User: Which surface of the target does the binder cover? The target is an SCP2 domain-containing protein from an Anaerolineaceae bacterium, and the binder is an antibody Fv.

Target: MTDFNTLINSLPGMVDAEDIKDLNGRIQFNLTGQGGGEWGVVLDDGKVSVNQGVMTQPQLTVKTSTEIAEKLLSGKVNPMMAFMTGKIKVSGDMALGMKLFNLLKQ

Starting binder: VH: EVQLVESGGGLVQPGGSLRLSCAASGYSLRFPFIHWVRQAPGKGLEWIGGIHRFFGETIFSPKFKGRFTISADTSKNTAYLQMNSLRAEDTAVYYCARQSGLRYIRYWGQGTLVTVSS VL: DIQMTQSPSSLSASVGDRVTITCRASSSSLGGVHHWYQQKPGKAPKLLIYSADYRQSGVPSRFSGSRSGTDFTLTISSLQPEDFATYYCQQYEFESAWITFGQGTKVEIK

Modelled complex:
């Protein structure tokens, strides 16, 4: 089983900086299920940093299961369908949320 | 700058085997899907399959499952396509390609020619 | 069975012409995303348009993509000499993670 701490800390290497350089923000990820937990992600001018735990004043909070997160990162689930069916719950800054959704759809 | 260089192509007899290599530079192969795509002379692009190094997952087109194997060695920043029981119809230029984001291919190698002929 | 049908399979055009290429997925792949590639003889394919209408960096503005329902269109507004090439659409299907290419559209000098 993939260690989600290792997976989430590897996110900076999984995206091209060109695709995220206009995406800035503080995002809290809360994952349920086996291997789940809480991670704060900061996007700043094409740079991604990840820290375990609950960050202060996130602009966006994303809640989902470890199963859905793995499928999103491996490209096996349609992000729109996961959001519309309630498998991903998002609260906070809608503009940032839509930008993140468009990144995942690509 | 991301670069992908294929090697290992050449002339092989029917029934033979060949291993193609895809050496990456400018980025780590640790996480993105690496895909193999081939193109027979005068024909269109044909996706063979891909591997996501971190998840350890290999995905194949149904057409190619069984005779071809895809692997990667992260310490060498290299992906491989192992081809067995080669046939004349496997004659093609073989490209490796790096998936960007989760869904499209931005970086392509220049291809390596495989000719299967007696 | 997932297939991408490009139309037309070939066309002849003159410099300055407006060119339109259409791609339609089979019904089983309607939930995927679509991309466009250009390939010149002896060269690897080159990404032009991703996610239906986003232009890749360095691609001239005469190239555009659009969608209407299940049809995806690549348009070249004023064809240039360097645009004579073969164009491929590509779909990515989420559930299978399969990649499917259209058969290609060859754009030739009239």
């Amino acid at each position: 089983m993939t260690d989600f701490n290792t997976l989430i800390n590897s996110l900076p290497g999984m995206v091209d900086a060109e695709d995220i350089k206009d995406l800035n923000g503080r995002i809290q990820f809360n994952l349920t299920g086996q291997g789940g937990g809480e991670w704060g992600v900061v996007l700043d001018d094409g740079k991604v940093s990840v820290n375990q735990g609950v960050m202060t004043q996130p602009q966006l909070t994303v809640k989902t299961s470890t199963e859905i997160a793995e499928k999103l990162l491996s490209g096996k689930v349609n992000p729109m369908m996961a959001f519309m069916t309630g498998k991903i719950k998002v609260s906070g800054d809608m503009a940032l949320g839509m930008k993140l959704f468009n990144l995942l759809k690509q | 700058e991301v670069q992908l260089v294929e090697s290992g192509g050449g002339l092989v007899q029917p029934g033979g085997s060949l291993r193609l290599s895809c050496a990456a530079s400018g980025y780590s192969l640790r996480f993105p899907f690496i895909h193999w795509v081939r193109q027979a002379p005068g024909k269109g692009l044909e996706w063979i399959g891909g591997i996501h190094r971190f998840f350890g997952e290999t995905i194949f087109s149904p057409k190619f499952k069984g005779r071809f194997t895809i692997s990667a060695d992260t310490s060498k920043n290299t992906a491989y396509l192992q081809m067995n029981s080669l046939r004349a119809e496997d004659t093609a230029v073989y490209y490796c390609a790096r998936q960007s984001g989760l869904r499209y291919i931005r970086y392509w190698g220049q291809g390596t020619l495989v000719t299967v002929s007696s | 069975d997932i297939q991408m049908t490009q139309s037309p399979s070939s066309l002849s055009a003159s410099v300055g012409d407006r060119v339109t290429i259409t791609c339609r997925a089979s019904s089983s792949s309607l939930g995927g995303v679509h991309h466009w590639y250009q390939q010149k003889p002896g060269k690897a394919p080159k990404l032009l348009i991703y996610s239906a209408d986003y232009r890749q960096s360095g691609v001239p503005s005469r190239f555009s993509g659009s969608r209407s329902g299940t049809d995806f269109t690549l348009t070249i507004s004023s064809l240039q000499p360097e645009d004579f090439a073969t164009y491929y659409c590509q779909q990515y299907e989420f559930e299978s993670a399969w990649i499917t290419f259209g058969q290609g559209t060859k754009v030739e000098i009239k």

Reply: The site spans helices and loops in three stretches of the target: Thr2 to Asp19, Glu70 to Pro79, and Leu103 to Gln106. Numbering is sequential along each chain, not by an antibody scheme. All structures and outcomes here come from prediction rather than measurement. Each round is compared with the parent sequence, the best design so far.

User: Is heavy-chain Leu102 to Asn, in CDR-H3, likely to gain or lose affinity?

Reply: It is predicted to lose affinity, so the parent sequence stays. A polar amide replaces a greasy side chain, but neither version is placed reliably enough for contacts to explain the result.

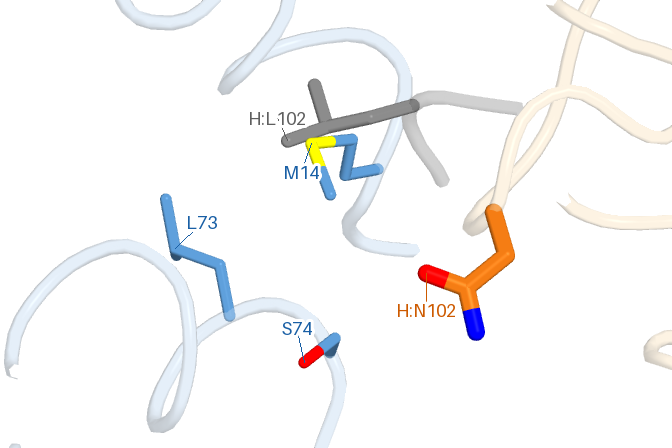
Heavy-chain Leu102 (gray, overlaid on the new pose) to Asn (orange), with target Met14, Leu73 and Ser74 (blue). These views use one predicted model apiece and draw its polar contacts as dashes; a bond that most other predictions lack is treated as absent in the text.

User: My colleague thinks light-chain Glu95 to Lys, in CDR-L3, weakens binding. Is that true?

Reply: Yes, according to the prediction, so Glu stays. The charge reverses, but both poses are too uncertain to show why that matters.

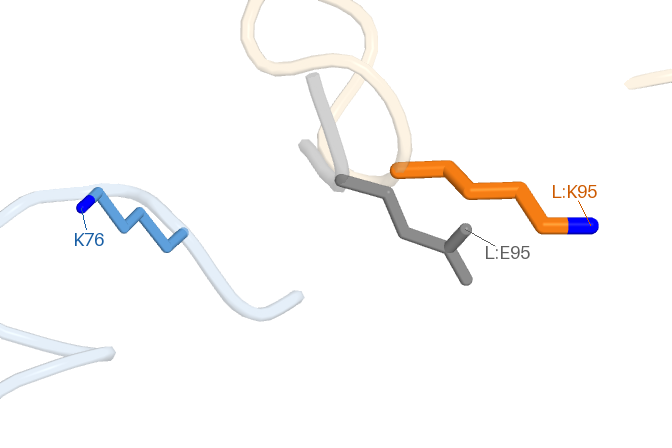
Light-chain Glu95 to Lys, with target Lys76.

User: Does light-chain Phe94 to Asp, in the same loop, bring stronger binding?

Reply: No, predicted binding weakens, and Phe remains. An aromatic ring gives way to a small acid, again with no dependable pose to interpret.

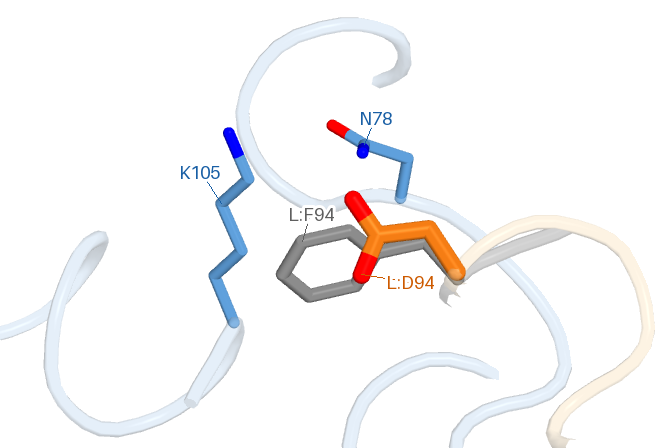
Light-chain Phe94 to Asp, overlaid on the new pose, with target Asn78 and Lys105.

User: Assess heavy-chain Gly101 to Leu, in CDR-H3: gain or loss?

Reply: A predicted gain, and the mutation enters the parent sequence. Where the Gly version has no settled pose, Leu lightly brushes target Met14, Val15 and Leu72. Added nonpolar surface may help, as may a less flexible loop.

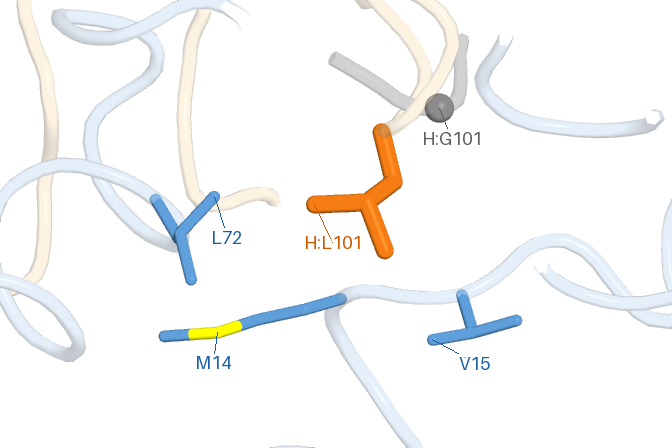
Heavy-chain Gly101 to Leu, with target Met14, Val15 and Leu72.

User: Does heavy-chain Arg103 to Phe, also in CDR-H3, bind more poorly, as my colleague suspects?

Reply: No, it is predicted to bind more strongly and is carried forward. Arg has no consistent partner, whereas Phe rests against target Gly75 and Pro79, a patch that plausibly prefers an uncharged, hydrophobic neighbor. Among other shifts, heavy-chain Phe33 meets target Ser74, and heavy-chain Arg98 hydrogen-bonds to the backbone of target Met14.

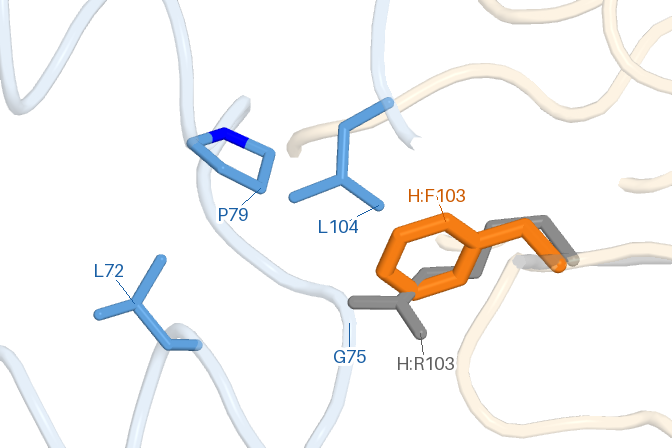
Heavy-chain Arg103 to Phe, with target Leu72, Gly75, Pro79 and Leu104.

User: On this parent sequence, does heavy-chain Leu102 to Asn strengthen binding?

Reply: No, modelled binding weakens, so Leu stays. Leu lies against target Asp19, Leu103 and Leu104, while Asn leaves them to hydrogen-bond with target Gln106. That bond apparently cannot repay the lost hydrophobic contact.

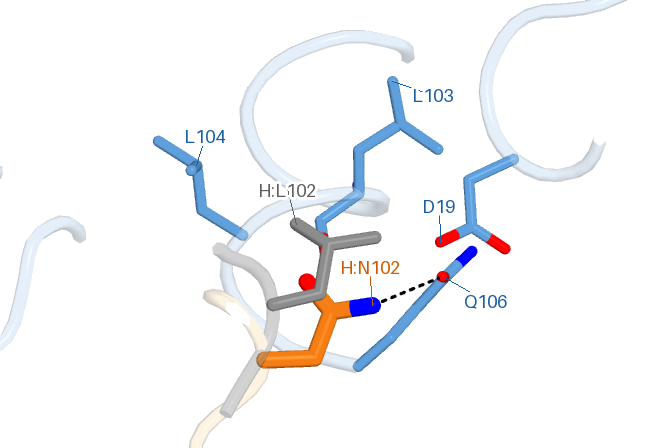
Heavy-chain Leu102 to Asn, with target Asp19, Leu103, Leu104 and Gln106.

User: Is heavy-chain Phe55 to Leu, in CDR-H2, likely to raise or lower affinity?

Reply: It lowers predicted affinity and is dropped. The ring spans target Leu7, Glu70, Leu73 and Ser74, but Leu keeps only the serine. Hydrophobicity without the broad ring seems insufficient, despite new light-chain contacts elsewhere.

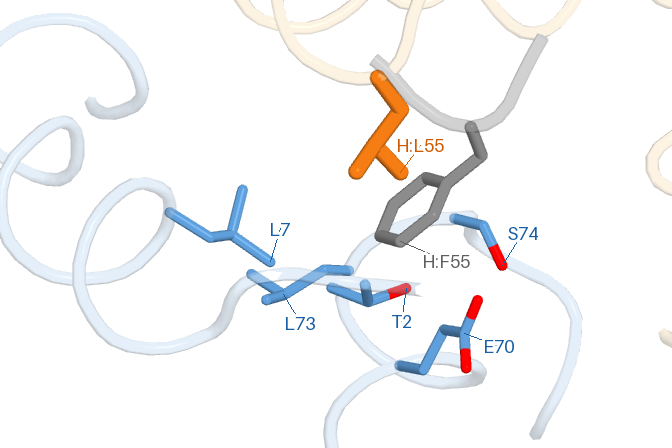
Heavy-chain Phe55 to Leu, with target Thr2, Leu7, Glu70, Leu73 and Ser74.

User: My colleague expects poorer binding from light-chain Leu30 to Arg, in CDR-L1. Your opinion?

Reply: Predicted binding is comparable, and the parent sequence stands. Leu contacts target Met81, whereas Arg only grazes target Gln106, suggesting that the methionine contact is dispensable.

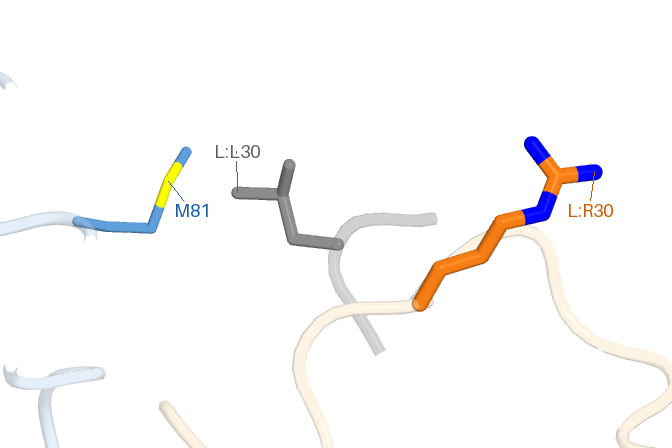
Light-chain Leu30 to Arg, with target Met81.

User: Does heavy-chain Phe103 to Leu tighten binding?

Reply: No, computed binding about matches the parent sequence, which keeps Phe. Leu loses target Pro79 and only skims target Gly75. The earlier gain here may therefore owe more to replacing Arg with something nonpolar than to the ring itself.

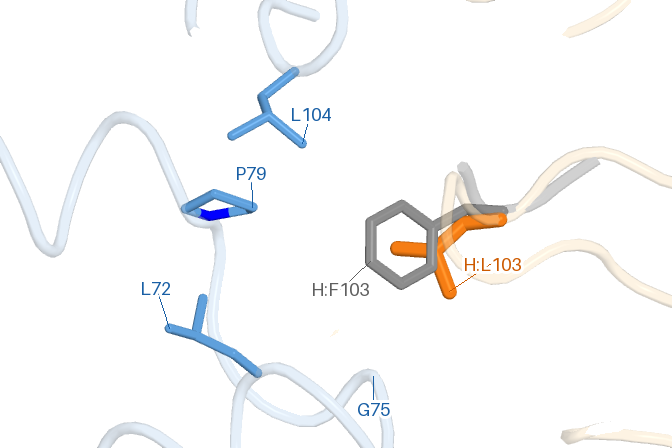
Heavy-chain Phe103 to Leu, with target Leu72, Gly75, Pro79 and Leu104.

User: Would heavy-chain Leu102 to Pro gain or lose affinity?

Reply: It is expected to lose affinity and is set aside. Pro retains target Leu103 and Leu104 but not Asp19. Nearby, heavy-chain Arg98 and Leu101 lose contacts with target Met14, so proline's constrained backbone may reshape the loop.

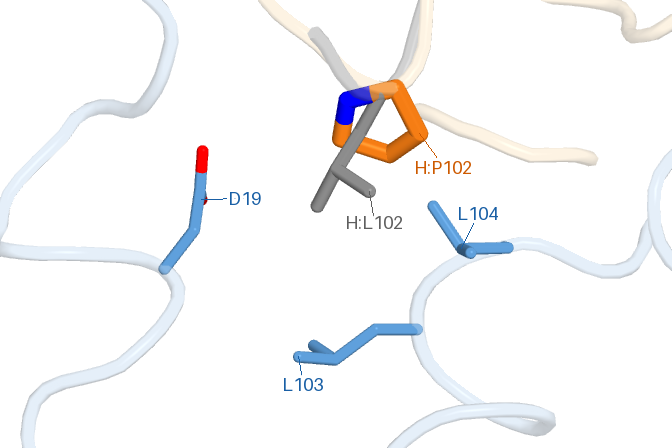
Heavy-chain Leu102 to Pro, with target Asp19, Leu103 and Leu104.

User: Is heavy-chain Phe31 to Trp, in CDR-H1, a poorer binder, as my colleague believes?

Reply: No, predicted binding is similar, and Phe stays. Phe covers target Leu7, Ser10 and Met14, while the bulkier Trp just brushes the methionine. Those contacts appear to contribute little.

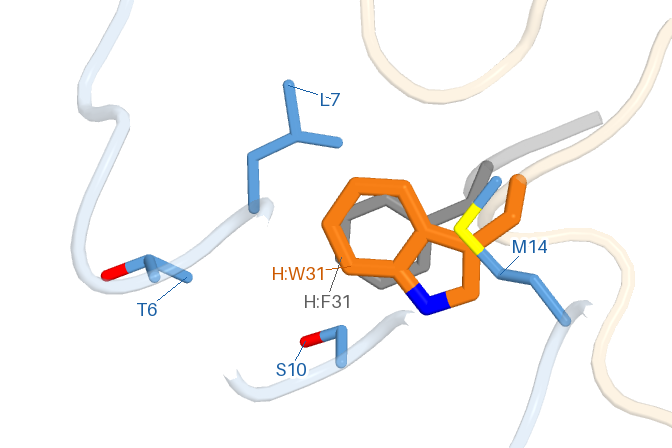
Heavy-chain Phe31 to Trp, with target Thr6, Leu7, Ser10 and Met14.

User: Does light-chain Val33 to Ser, in CDR-L1, produce stronger binding?

Reply: No, modelled binding is about level, so Val remains. Val sits against target Gln106, which Ser hardly reaches. New hydrogen bonds elsewhere, to target Asp19 and Asn78, may offset the packing lost here and in the heavy chain.

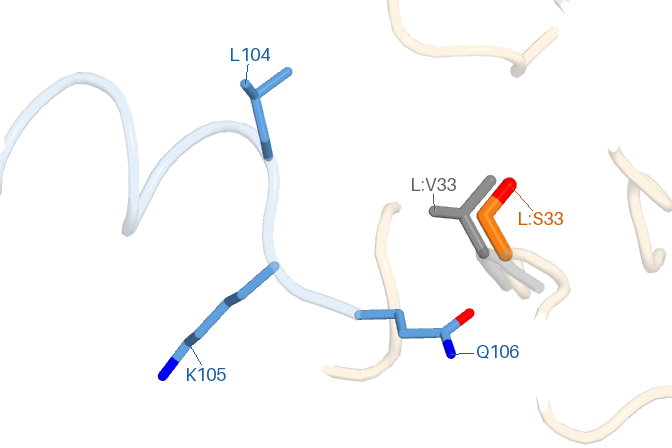
Light-chain Val33 to Ser, with target Leu104, Lys105 and Gln106.

User: Assess heavy-chain Phe55 to Asn: does affinity rise or fall?

Reply: It is predicted to fall, and Phe is retained. The small amide holds none of the ring's contacts with target Leu7, Glu70, Leu73 and Ser74, consistent with a need for broad nonpolar surface. A backbone hydrogen bond between light-chain Glu95 and target Lys76 also disappears.

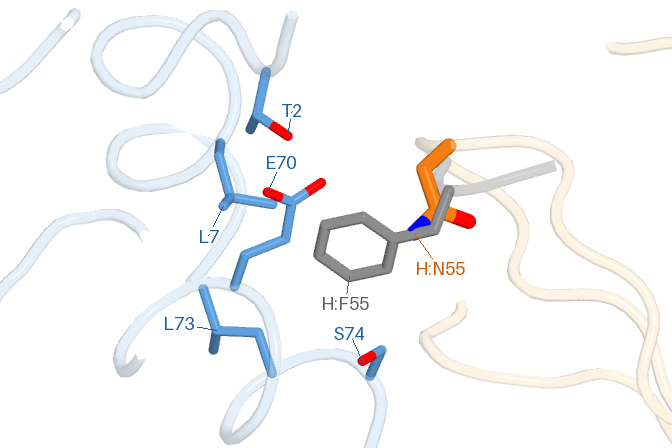
Heavy-chain Phe55 to Asn, with target Thr2, Leu7, Glu70, Leu73 and Ser74.

User: This round combines heavy-chain Phe31 to Leu, Phe55 to Leu and Tyr104 to Phe. My colleague expects weaker binding. Do you?

Reply: Yes, that is the prediction, and none is kept. In the heavy chain, Leu31 disengages, Leu55 holds only target Ser74, and Phe104 in CDR-H3, lacking the hydroxyl, loses Tyr's hydrogen bond and packing with target Asp19. The mutation at 55 is unfavorable alone, but the others' shares cannot be separated.

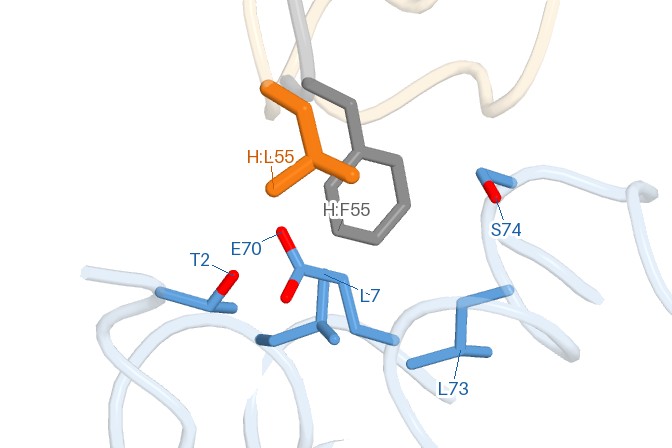
Heavy-chain Phe55 to Leu, with target Thr2, Leu7, Glu70, Leu73 and Ser74.

User: Does heavy-chain Phe55 to Val improve binding?

Reply: No, computed binding weakens, so Phe stays. Val touches target Glu70 and Ser74 but misses Leu7 and Leu73. Every replacement tried here loses those target leucines, which suggests that reaching them is the ring's main contribution.

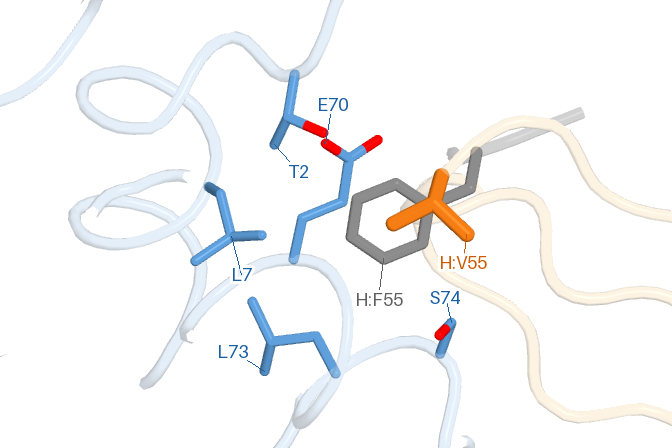
Heavy-chain Phe55 to Val, with target Thr2, Leu7, Glu70, Leu73 and Ser74.

User: Is heavy-chain Phe31 to Thr likely to gain or lose affinity?

Reply: Likely neither: predicted affinity holds, and the parent sequence is unchanged. Thr gives up the contacts with target Leu7, Ser10 and Met14. As with Trp, the position appears tolerant.

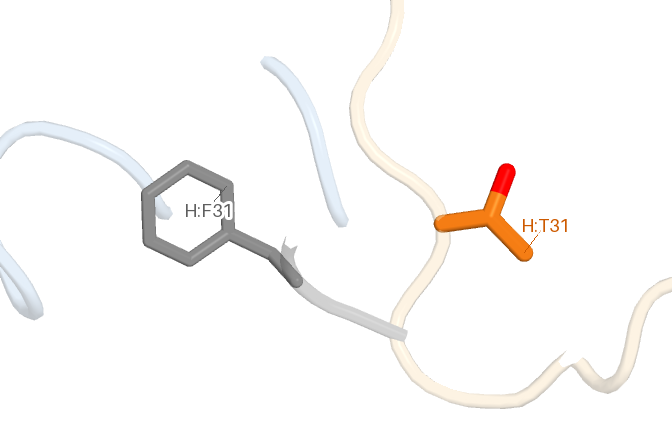
Heavy-chain Phe31 to Thr, overlaid on the new pose, with no target residue close enough to draw.

User: My colleague thinks light-chain Val33 to Leu binds more poorly. Is that so?

Reply: No, it is predicted to bind far more strongly and becomes the parent sequence. Val contacts polar target Gln106, while the longer Leu reaches target Leu104. That hydrophobic pairing, which neither Val nor Ser makes, plausibly explains the gain. The surroundings shift too: light-chain Ser51 meets target Lys105, and heavy-chain Phe103 trades target Pro79 for Ser74.

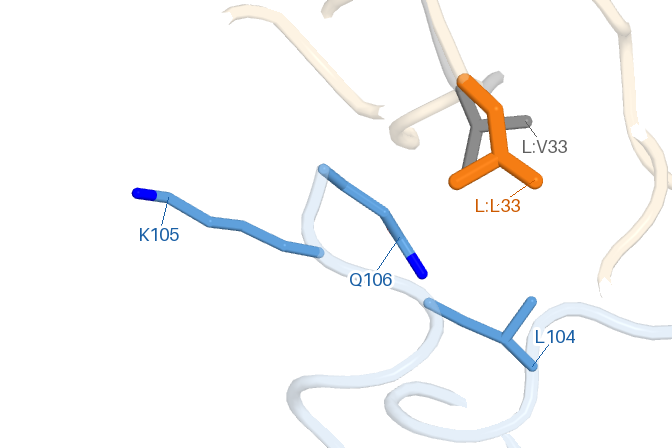
Light-chain Val33 to Leu, with target Leu104, Lys105 and Gln106.

User: Do heavy-chain Pro32 to Phe, light-chain Tyr54 to Asn and light-chain Glu95 to Asp together bring stronger binding?

Reply: Yes, stronger binding is predicted, and all three are kept. In CDR-H1, Phe settles against target Met14, which Pro only grazes. In CDR-L2, Asn gives up Tyr's contact with target Lys105. In CDR-L3, Asp, like Glu, merely skims the target loop around Lys76. Better burial of the methionine could help, but no mutation is tested alone, so none can take the credit.

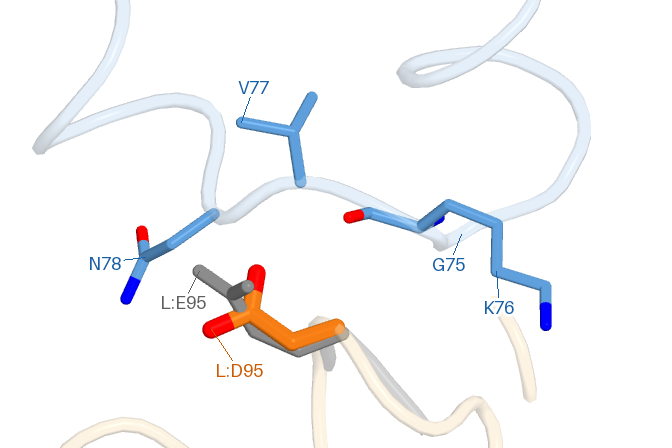
Light-chain Glu95 to Asp, with target Gly75, Lys76, Val77 and Asn78.

User: Which design is best overall?

Reply: The best design is: VH: EVQLVESGGGLVQPGGSLRLSCAASGYSLRFFFIHWVRQAPGKGLEWIGGIHRFFGETIFSPKFKGRFTISADTSKNTAYLQMNSLRAEDTAVYYCARQSLLFYIRYWGQGTLVTVSS VL: DIQMTQSPSSLSASVGDRVTITCRASSSSLGGLHHWYQQKPGKAPKLLIYSADNRQSGVPSRFSGSRSGTDFTLTISSLQPEDFATYYCQQYEFDSAWITFGQGTKVEIK

It carries heavy-chain Pro32 to Phe, Gly101 to Leu and Arg103 to Phe, plus light-chain Val33 to Leu, Tyr54 to Asn and Glu95 to Asp. Its predicted binding is far better than the starting binder's, and its interface is modelled with confidence.

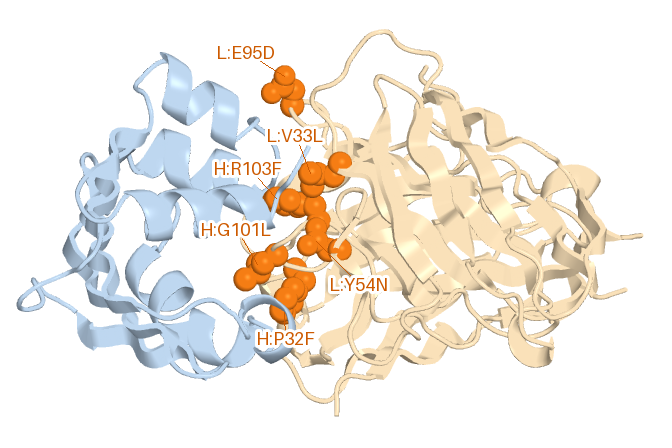
The final complex, with the target pale blue, the binder pale orange and the mutated side chains as orange spheres.

User: What does this target want from a binder?

Reply: The predictions favor hydrophobic side chains that reach the target's leucines: an aromatic ring at heavy-chain 55 for target Leu7 and Leu73, Leu at heavy-chain 102 for target Leu103 and Leu104, and Leu at light-chain 33 for target Leu104. They also favor Leu over Gly at heavy-chain 101, beside target Met14, and Phe or Leu at heavy-chain 103.

Complementary charges accompany this core in the final model, though no round tests them. Heavy-chain Arg106 pairs with target Asp16, Glu18 and Asp19, heavy-chain Glu57 with target Lys76, and light-chain Asp53 with target Lys105. Heavy-chain 31 and light-chain 30 tolerate the single mutations tried.

The predictions disfavor smaller, nonaromatic residues at heavy-chain 55, Asn or Pro at heavy-chain 102, and Arg at heavy-chain 103. Light-chain Asp94 and Lys95 also look best avoided, although that evidence comes from uncertain poses.